Client: My target is a protein annotated as superoxide dismutase, from a Rhodospirillaceae bacterium, possibly just one domain: MKILAISKRPPGATADRLAALAVDEAARVWALQCEGTIREIYFCAERPAAVVILECADGDEARDILATLPMVEAGVLDFDILPLQPFDHYERLFRDEFKR

My starting antibody Fv is: VH: DVQLQESGPSLVKPSQTLSLTCSVTGDSVTYIALSWIRKFPGNRLEYMGFVGFSGHTYYNPSLKSRISITRDTSKNQYYLDLNSVTTEDTATYYCANQAGDYWGQGTLVTVSA VL: DIVLTQSPATLSVTPGNSVSLSCRASQSIFQFLHWYQQKSHESPRLLIKYADKRLSGIPSRFSGSGSGTDFTLSINSVETEDFGMYFCQQGYKLPKTFGGGTKLEIK

The two are predicted to dock like this:
């Protein structure tokens, strides 16, 4: 299932602490992309947040996976987790009027 | 500087619950992401689980039916409960931050009739 | 679970000589391997993170290398305070797992 994760900074997360972990964080994100666990990742253009699309079983697994990030382990990053459902309203365009 | 210290009973009877406390102290004492690790006789280390900064918990699947990790943020204390112990649970128990750079001194817990 | 196999189990060395300790993972863990030292009656001490990144305060005679499945901890010119147990640990997938350890002892 697809999971949306939106990052947030816990209290006490300074720019210096984030910068010190940035390379290790990027390496971990890369590894998760290579195995297909992170499908997409972006920074928000207008606020200091990352948006991550994960492929995993549920929100609890997404939290377990994100807990392996260096910045989450250090307590300078956290995530809001939003499991997603498919947009199924396109089905309405293909209704079979003859089999009503 | 952050310091961790385990406390609890050194002897537990089979079938009882093993309960340990990790006390966290230091200059700037705040919540941490805290892990429990145990070392068996014969130098085998096992990662038991953690409670993250946000309160999210993870338990090793090998222990998931028996383990609970909790915290009291007002006391800056972290707790390990391991239910239904056997002699195979005899080990030195450590608490550590999840990043692994601060460890307690460890406490030996013997499970014996 | 990801299995880490350390070799040799015991390594006898005369102080001043150099040694290499091996850790092999059952699947690729990229660079997410860490090295710990544990001396008698002490807690584990983190030496190296992410295969090759030595922590502050760790002597420069310690170095790490490797990626994927094969990793090495090297100790250049072993000193008497270096004797003890060495463990590798992977942080790539939960549960985190440890190797069986290598005992470094005086020859």
């Amino acid at each position: 299932m697809k999971i949306l994760a939106i990052s947030k900074r816990p209290p006490g997360a300074t720019a210096d602490r984030l910068a010190a972990l940035a390379v290790d964080e990027a390496a971990r994100v890369w590894a998760l992309q290579c195995e297909g666990t992170i499908r997409e990742i972006y920074f928000c253009a207008e606020r200091p947040a990352a948006v991550v699309i994960l492929e995993c079983a549920d929100g609890d697994e997404a939290r377990d996976i994100l807990a392996t990030l260096p910045m989450v382990e250090a307590g300078v990053l956290d995530f809001d987790i939003l499991p997603l459902q498919p947009f199924d309203h396109y089905e309405r365009l293909f209704r079979d009027e003859f089999k009503r | 500087d952050v310091q961790l210290q385990e406390s609890g009973p050194s002897l537990v009877k089979p079938s009882q619950t093993l309960s340990l406390t990790c006390s966290v102290t230091g200059d700037s004492v705040t919540y941490i992401a805290l892990s429990w690790i145990r070392k068996f006789p014969g130098n085998r280390l096992e990662y038991m689980g953690f409670v993250g900064f946000s309160g999210h918990t993870y338990y090793n699947p090998s222990l998931k039916s028996r383990i609970s990790i909790t915290r009291d943020t007002s006391k800056n204390q972290y707790y390990l409960d391991l239910n239904s112990v056997t002699t195979e649970d005899t080990a030195t128990y450590y608490c550590a931050n999840q990043a692994g750079d601060y460890w307690g001194q460890g406490t030996l817990v013997t499970v014996s009739a | 679970d990801i299995v880490l196999t350390q070799s040799p189990a015991t390594l006898s060395v005369t102080p001043g000589n150099s040694v290499s300790l091996s850790c092999r993972a059952s699947q690729s863990i990229f660079q997410f391997l860490h090295w710990y030292q544990q001396k008698s009656h002490e807690s584990p001490r983190l030496l190296i993170k992410y295969a090759d990144k030595r922590l502050s305060g760790i002597p420069s005679r310690f170095s790490g290398s490797g990626s994927g499945t094969d990793f090495t901890l090297s100790i250049n010119s072993v000193e008497t305070e270096d004797f003890g147990m060495y463990f590798c640990q992977q942080g790539y997938k939960l549960p985190k797992t440890f190797g069986g350890g290598t005992k470094l002892e005086i020859k």

What is the site like?

Consultant: It spans helices bearing D24, R28, E35, D64 and E73, loops bearing P10 and G75, and a strand bearing D78. Bare residues are the target's; H: and L: mark the antibody's heavy and light chains, each numbered sequentially. All structures and outcomes here are computed, with no measurements behind them. Each trial builds on the template, the best design so far.

Client: Would F to P at position H:53, with H to D at H:56, tighten or loosen the grip?

Consultant: Loosen it, the predictions say. Proline keeps phenylalanine's contact with P10 and G75, but aspartate loses histidine's hydrogen bond to D64 and sits near the similarly charged D78. Either swap in this CDR-H2 loop could be responsible.

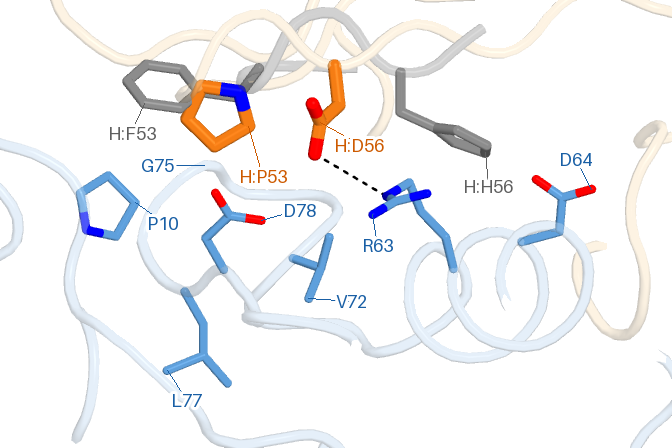
Prolines and other changed positions show the old side chain in gray and the new in orange, here H:F53 to P and H:H56 to D by the target's P10, D64 and D78 in blue. Only one of the repeated predictions is pictured each time, with dashes for its possible hydrogen bonds; the text follows the consensus of the predictions, so the two can differ.

Client: Can I order F to L at L:32 plus Y to M at L:92 without worrying about losing binding?

Consultant: No, predicted binding drops. L:F32 in CDR-L1 covers A27, R28 and A31, while leucine reaches only R28. Methionine, in CDR-L3, loses tyrosine's hydrogen bond to E35. Both losses may weaken the hold on this helix.

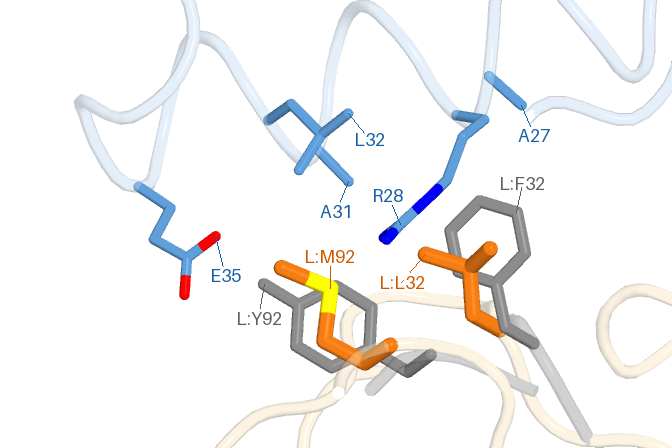
L:F32 to L and L:Y92 to M, with A27, R28, A31 and E35.

Client: How would you classify A to V at H:33 together with F to V at H:53?

Consultant: Affinity-enhancing, as modelled, so this becomes the template. H:V53 keeps P10 and G75 and adds D78, whereas H:V33 only grazes the target. A compact branched side chain may fit those loops better, though the swaps aren't separated.

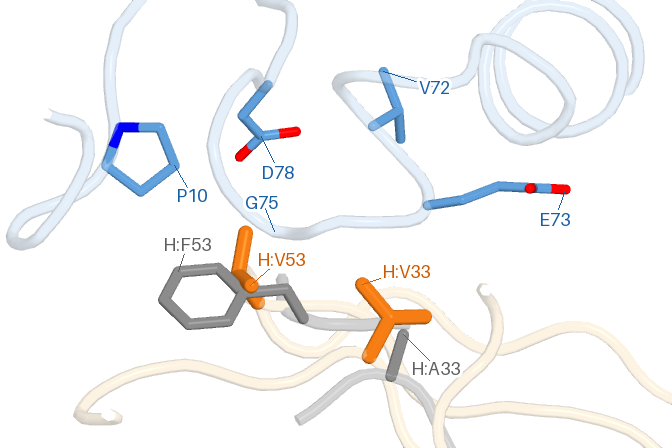
H:A33 to V and H:F53 to V, with P10, E73, G75 and D78.

Client: Would Y to N at H:31 and H to E at H:56 tighten or loosen it?

Consultant: Likely neither, by prediction, and the template stays. Asparagine gives up tyrosine's contact with P11. Glutamate loses the D64 hydrogen bond and lies near D78, so an acid at H:56 isn't necessarily costly.

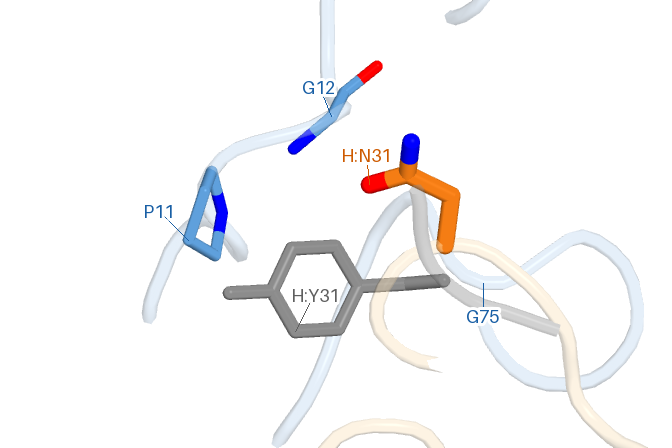
H:Y31 to N, with P11, G12 and G75.

Client: Can I safely order V to I at H:53 with Y to H at L:92?

Consultant: Yes, binding is expected to improve, and both swaps carry forward. Isoleucine still rests on P10 and G75, though not D78. Histidine retains tyrosine's hydrogen bonds and adds another to R28. That polar fit between R28 and E35 may help, as may the larger isoleucine.

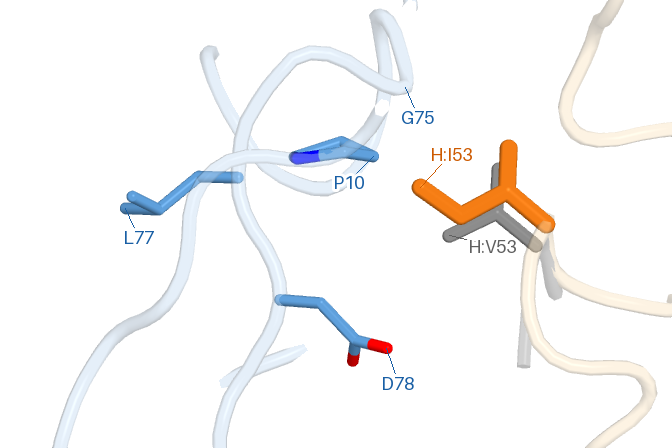
H:V53 to I, with P10, G75 and D78.

Client: Classify this variant: F to V at H:50, F to Q at L:32, G to H at L:91 and L to N at L:94.

Consultant: Strongly affinity-reducing, in the prediction. H:50 leaves A67, L:32 leaves A31, and L:94 only brushes D64. L:H91 gains a hydrogen bond to E73, which apparently cannot offset the lost hydrophobic packing.

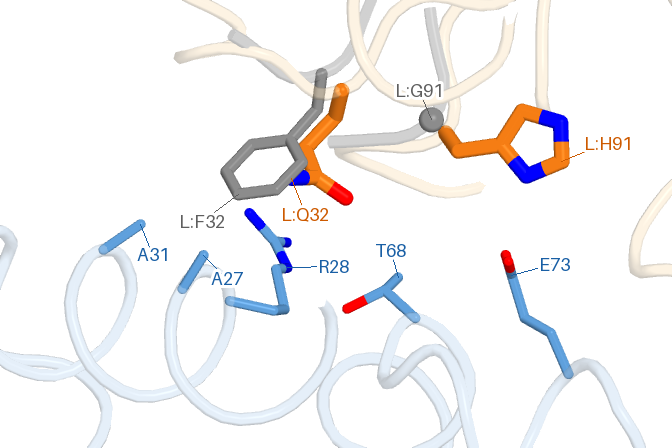
L:F32 to Q and L:G91 to H, with R28, A31 and E73.

Client: Tighter or looser with F to S at H:50, S to D at H:54, F to T at L:30 and L to S at L:94?

Consultant: Predicted to be much looser. The smaller side chains give up A67 at H:50, E35 at L:30 and most contact with D64 at L:94. H:S54's hydrogen bond to D78 gives way to an acid facing an acid. Any of these could contribute.

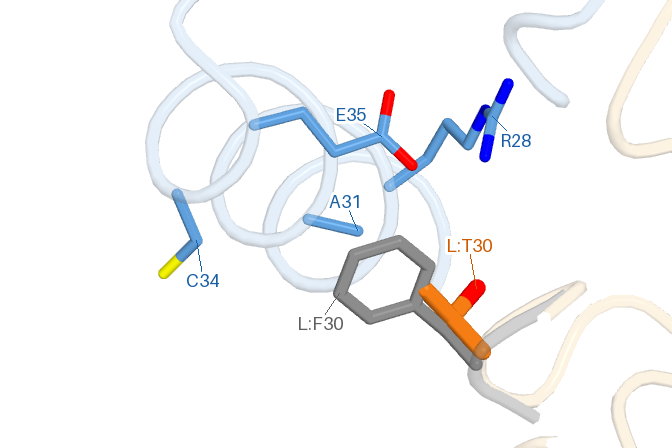
L:F30 to T, with A31, C34 and E35.

Client: Could I order F to R at H:50, Y to T at H:58, A to S at H:99 and Y to M at L:50 without losing binding?

Consultant: No, computed binding falls. Yet H:50 still meets A67, L:50 still meets D24, H:99 remains marginal, and H:T58 gains a hydrogen bond to D64. The contacts don't explain the drop.

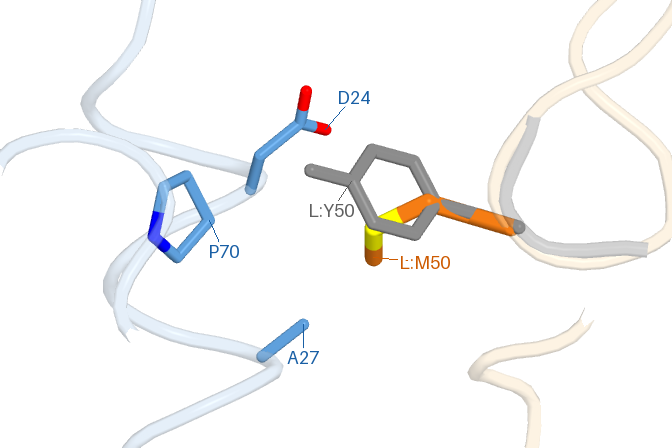
L:Y50 to M, with D24, A27 and P70.

Client: How do you classify F to A at L:32 with H to F at L:92?

Consultant: Sharply affinity-reducing, as predicted. Alanine has no lasting contact where the ring covered R28 and A31. L:F92 packs against R28 and E35 but lacks histidine's polar atoms, keeping only the backbone hydrogen bond. Both changes plausibly hurt.

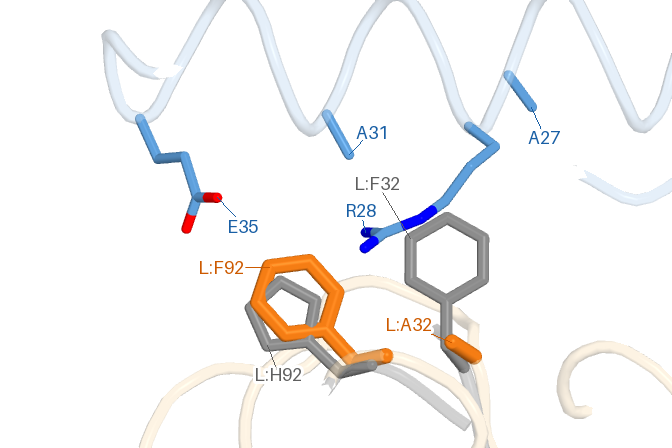
L:F32 to A and L:H92 to F, with R28, A31 and E35.

Client: Would F to Y at L:30 and Y to W at L:50 tighten or loosen the grip?

Consultant: Probably neither, in the model, so the template stands. Tryptophan extends from D24 onto A27, R28 and P70, while L:Y30 keeps E35 but loses A31. Broader contact need not mean a better design.

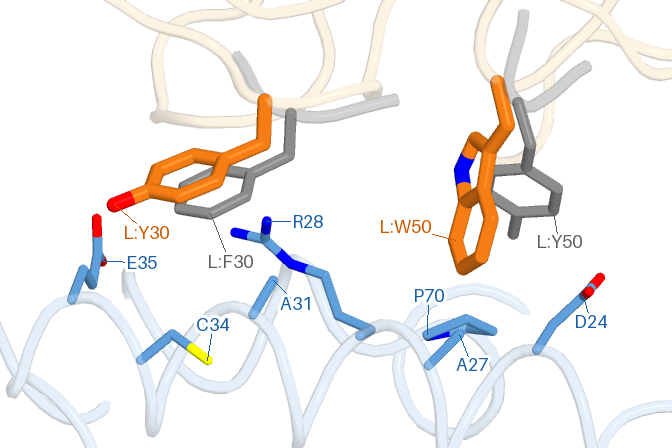
L:F30 to Y and L:Y50 to W, with D24, A31, E35 and P70.

Client: Is it safe to order Y to R at H:31, S to R at H:54, H to Y at H:56 and F to Y at L:32?

Consultant: Yes, predicted binding improves, making this the template. Serine at H:54 hydrogen-bonded to D78; arginine forms salt bridges with D78 and D80 and bonds to F79's backbone, suiting this acidic strand. H:31, previously without steady contact, reaches G12 and bonds through its backbone to R17. H:Y56 keeps R63 and adds D78. L:Y32 preserves the ring's packing and adds hydrogen bonds to the backbone of A27 and R28. No swap can take sole credit.

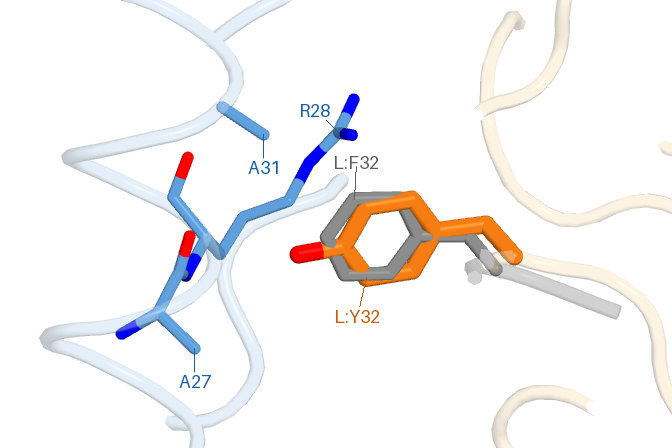
L:F32 to Y, with A27, R28 and A31.

Client: Classify R to Q at H:31, I to S at H:53, Y to D at H:56 and Y to D at H:58.

Consultant: Affinity-reducing, computationally. Glutamine loses G12 and R17, and serine retains only P10. H:D56 scarcely reaches R63, and H:D58 puts negative charge beside D64, where a ring had packed. Thinner packing and repulsion probably combine.

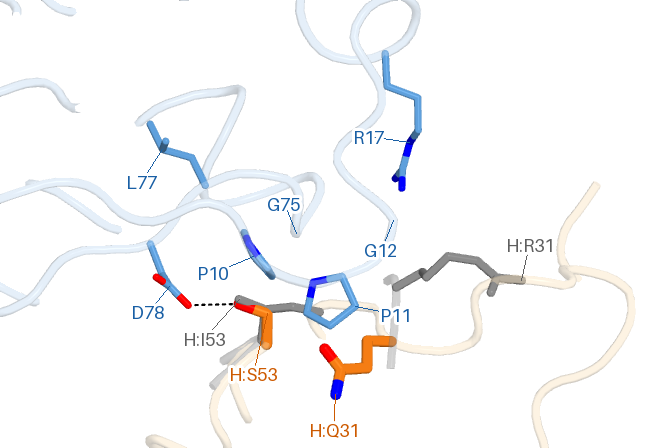
H:R31 to Q and H:I53 to S, with P10, G12, R17 and G75.

Client: Tighter or looser with R to Q at H:54 and Y to K at H:56?

Consultant: Likely neither, by prediction; the template is unchanged. Glutamine replaces the salt bridges with hydrogen bonds to K8 and D78, suggesting that charge is optional there. Lysine loses D78 and sits against the positive R63, with little apparent net cost.

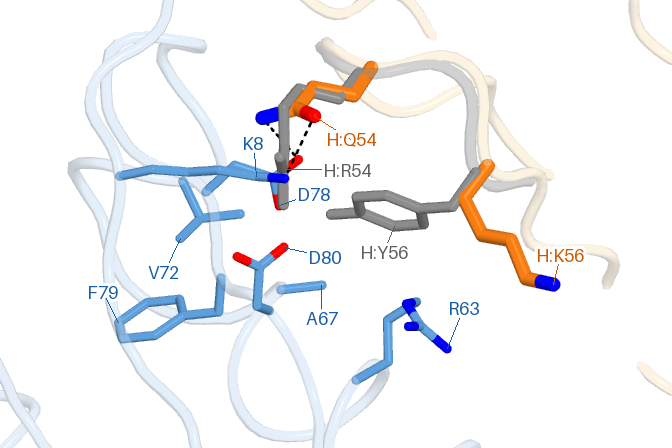
H:R54 to Q and H:Y56 to K, with K8, R63, D78 and D80.

Client: Can I order Y to K at H:56 with F to L at L:30 without worry?

Consultant: Yes, modelled binding holds about steady, though the template stays. Lysine again meets R63, and leucine only skims A31 and E35, where phenylalanine packed. L:Y32 also loses its hydrogen bonds, so those may be dispensable.

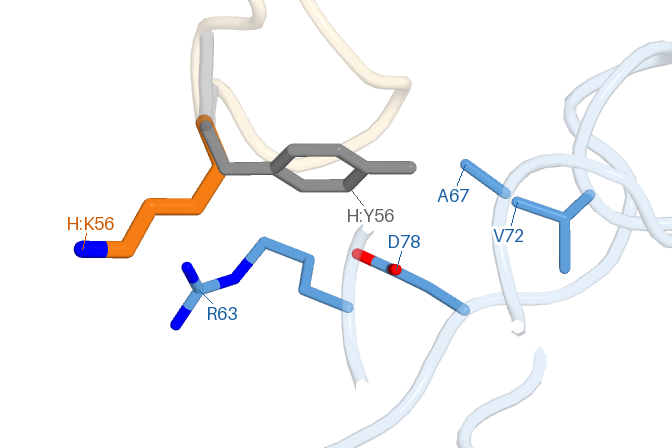
H:Y56 to K, with R63 and D78.

Client: And how would you classify Y to L at L:32 with K to Q at L:93?

Consultant: Strongly affinity-reducing, as computed. Leucine keeps R28 but loses A31 and tyrosine's hydrogen bonds. L:93 is peripheral before and after, so the missing ring is the likelier cause.

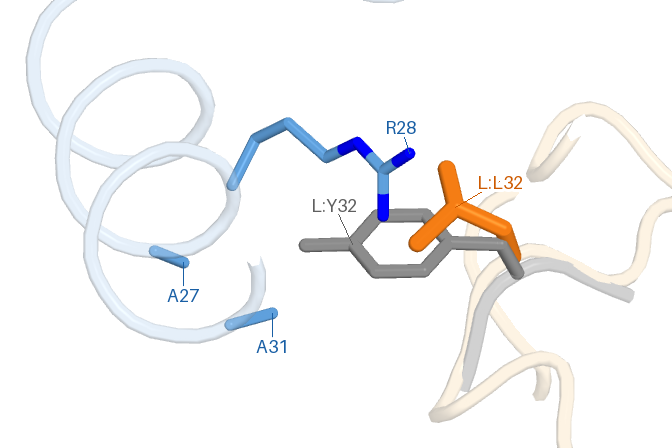
L:Y32 to L, with A27, R28 and A31.

Client: Which design is best overall?

Consultant: The one carrying H:R31, H:V33, H:I53, H:R54, H:Y56, L:Y32 and L:H92. It is predicted to bind far better than the start, with a confidently modelled interface: VH: DVQLQESGPSLVKPSQTLSLTCSVTGDSVTRIVLSWIRKFPGNRLEYMGFVGIRGYTYYNPSLKSRISITRDTSKNQYYLDLNSVTTEDTATYYCANQAGDYWGQGTLVTVSA VL: DIVLTQSPATLSVTPGNSVSLSCRASQSIFQYLHWYQQKSHESPRLLIKYADKRLSGIPSRFSGSGSGTDFTLSINSVETEDFGMYFCQQGHKLPKTFGGGTKLEIK

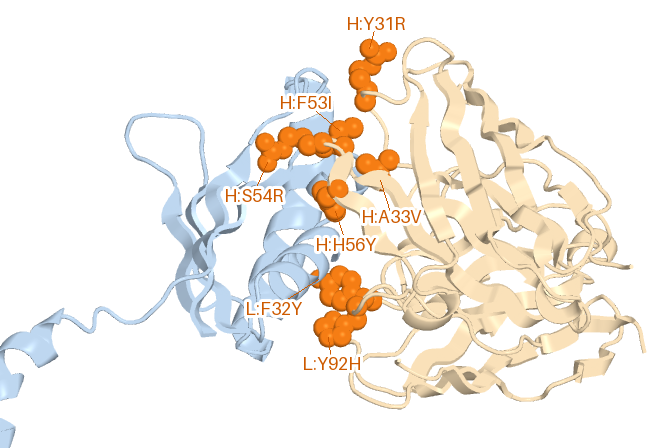
The final complex, with the target pale blue, the binder pale orange and side chains changed from the start as orange spheres.

Client: So what does this target want?

Consultant: The predictions most clearly favor an aromatic ring at L:32 over R28 and A31; every variant lacking one fares worse. They also favor histidine at L:92 between R28 and E35, a branched hydrophobic residue at H:53 against P10 and G75, and a long hydrogen-bonding side chain at H:54 facing D78. Keep H:Y58 and L:L94 on D64, and L:K96 paired with E73. H:31, H:56 and L:30 look more tolerant.

Avoid small or polar replacements for the hydrophobic residues at H:50, H:53 and L:94, and acids at H:54 or H:58. Every trial combines swaps, so these preferences remain inferences.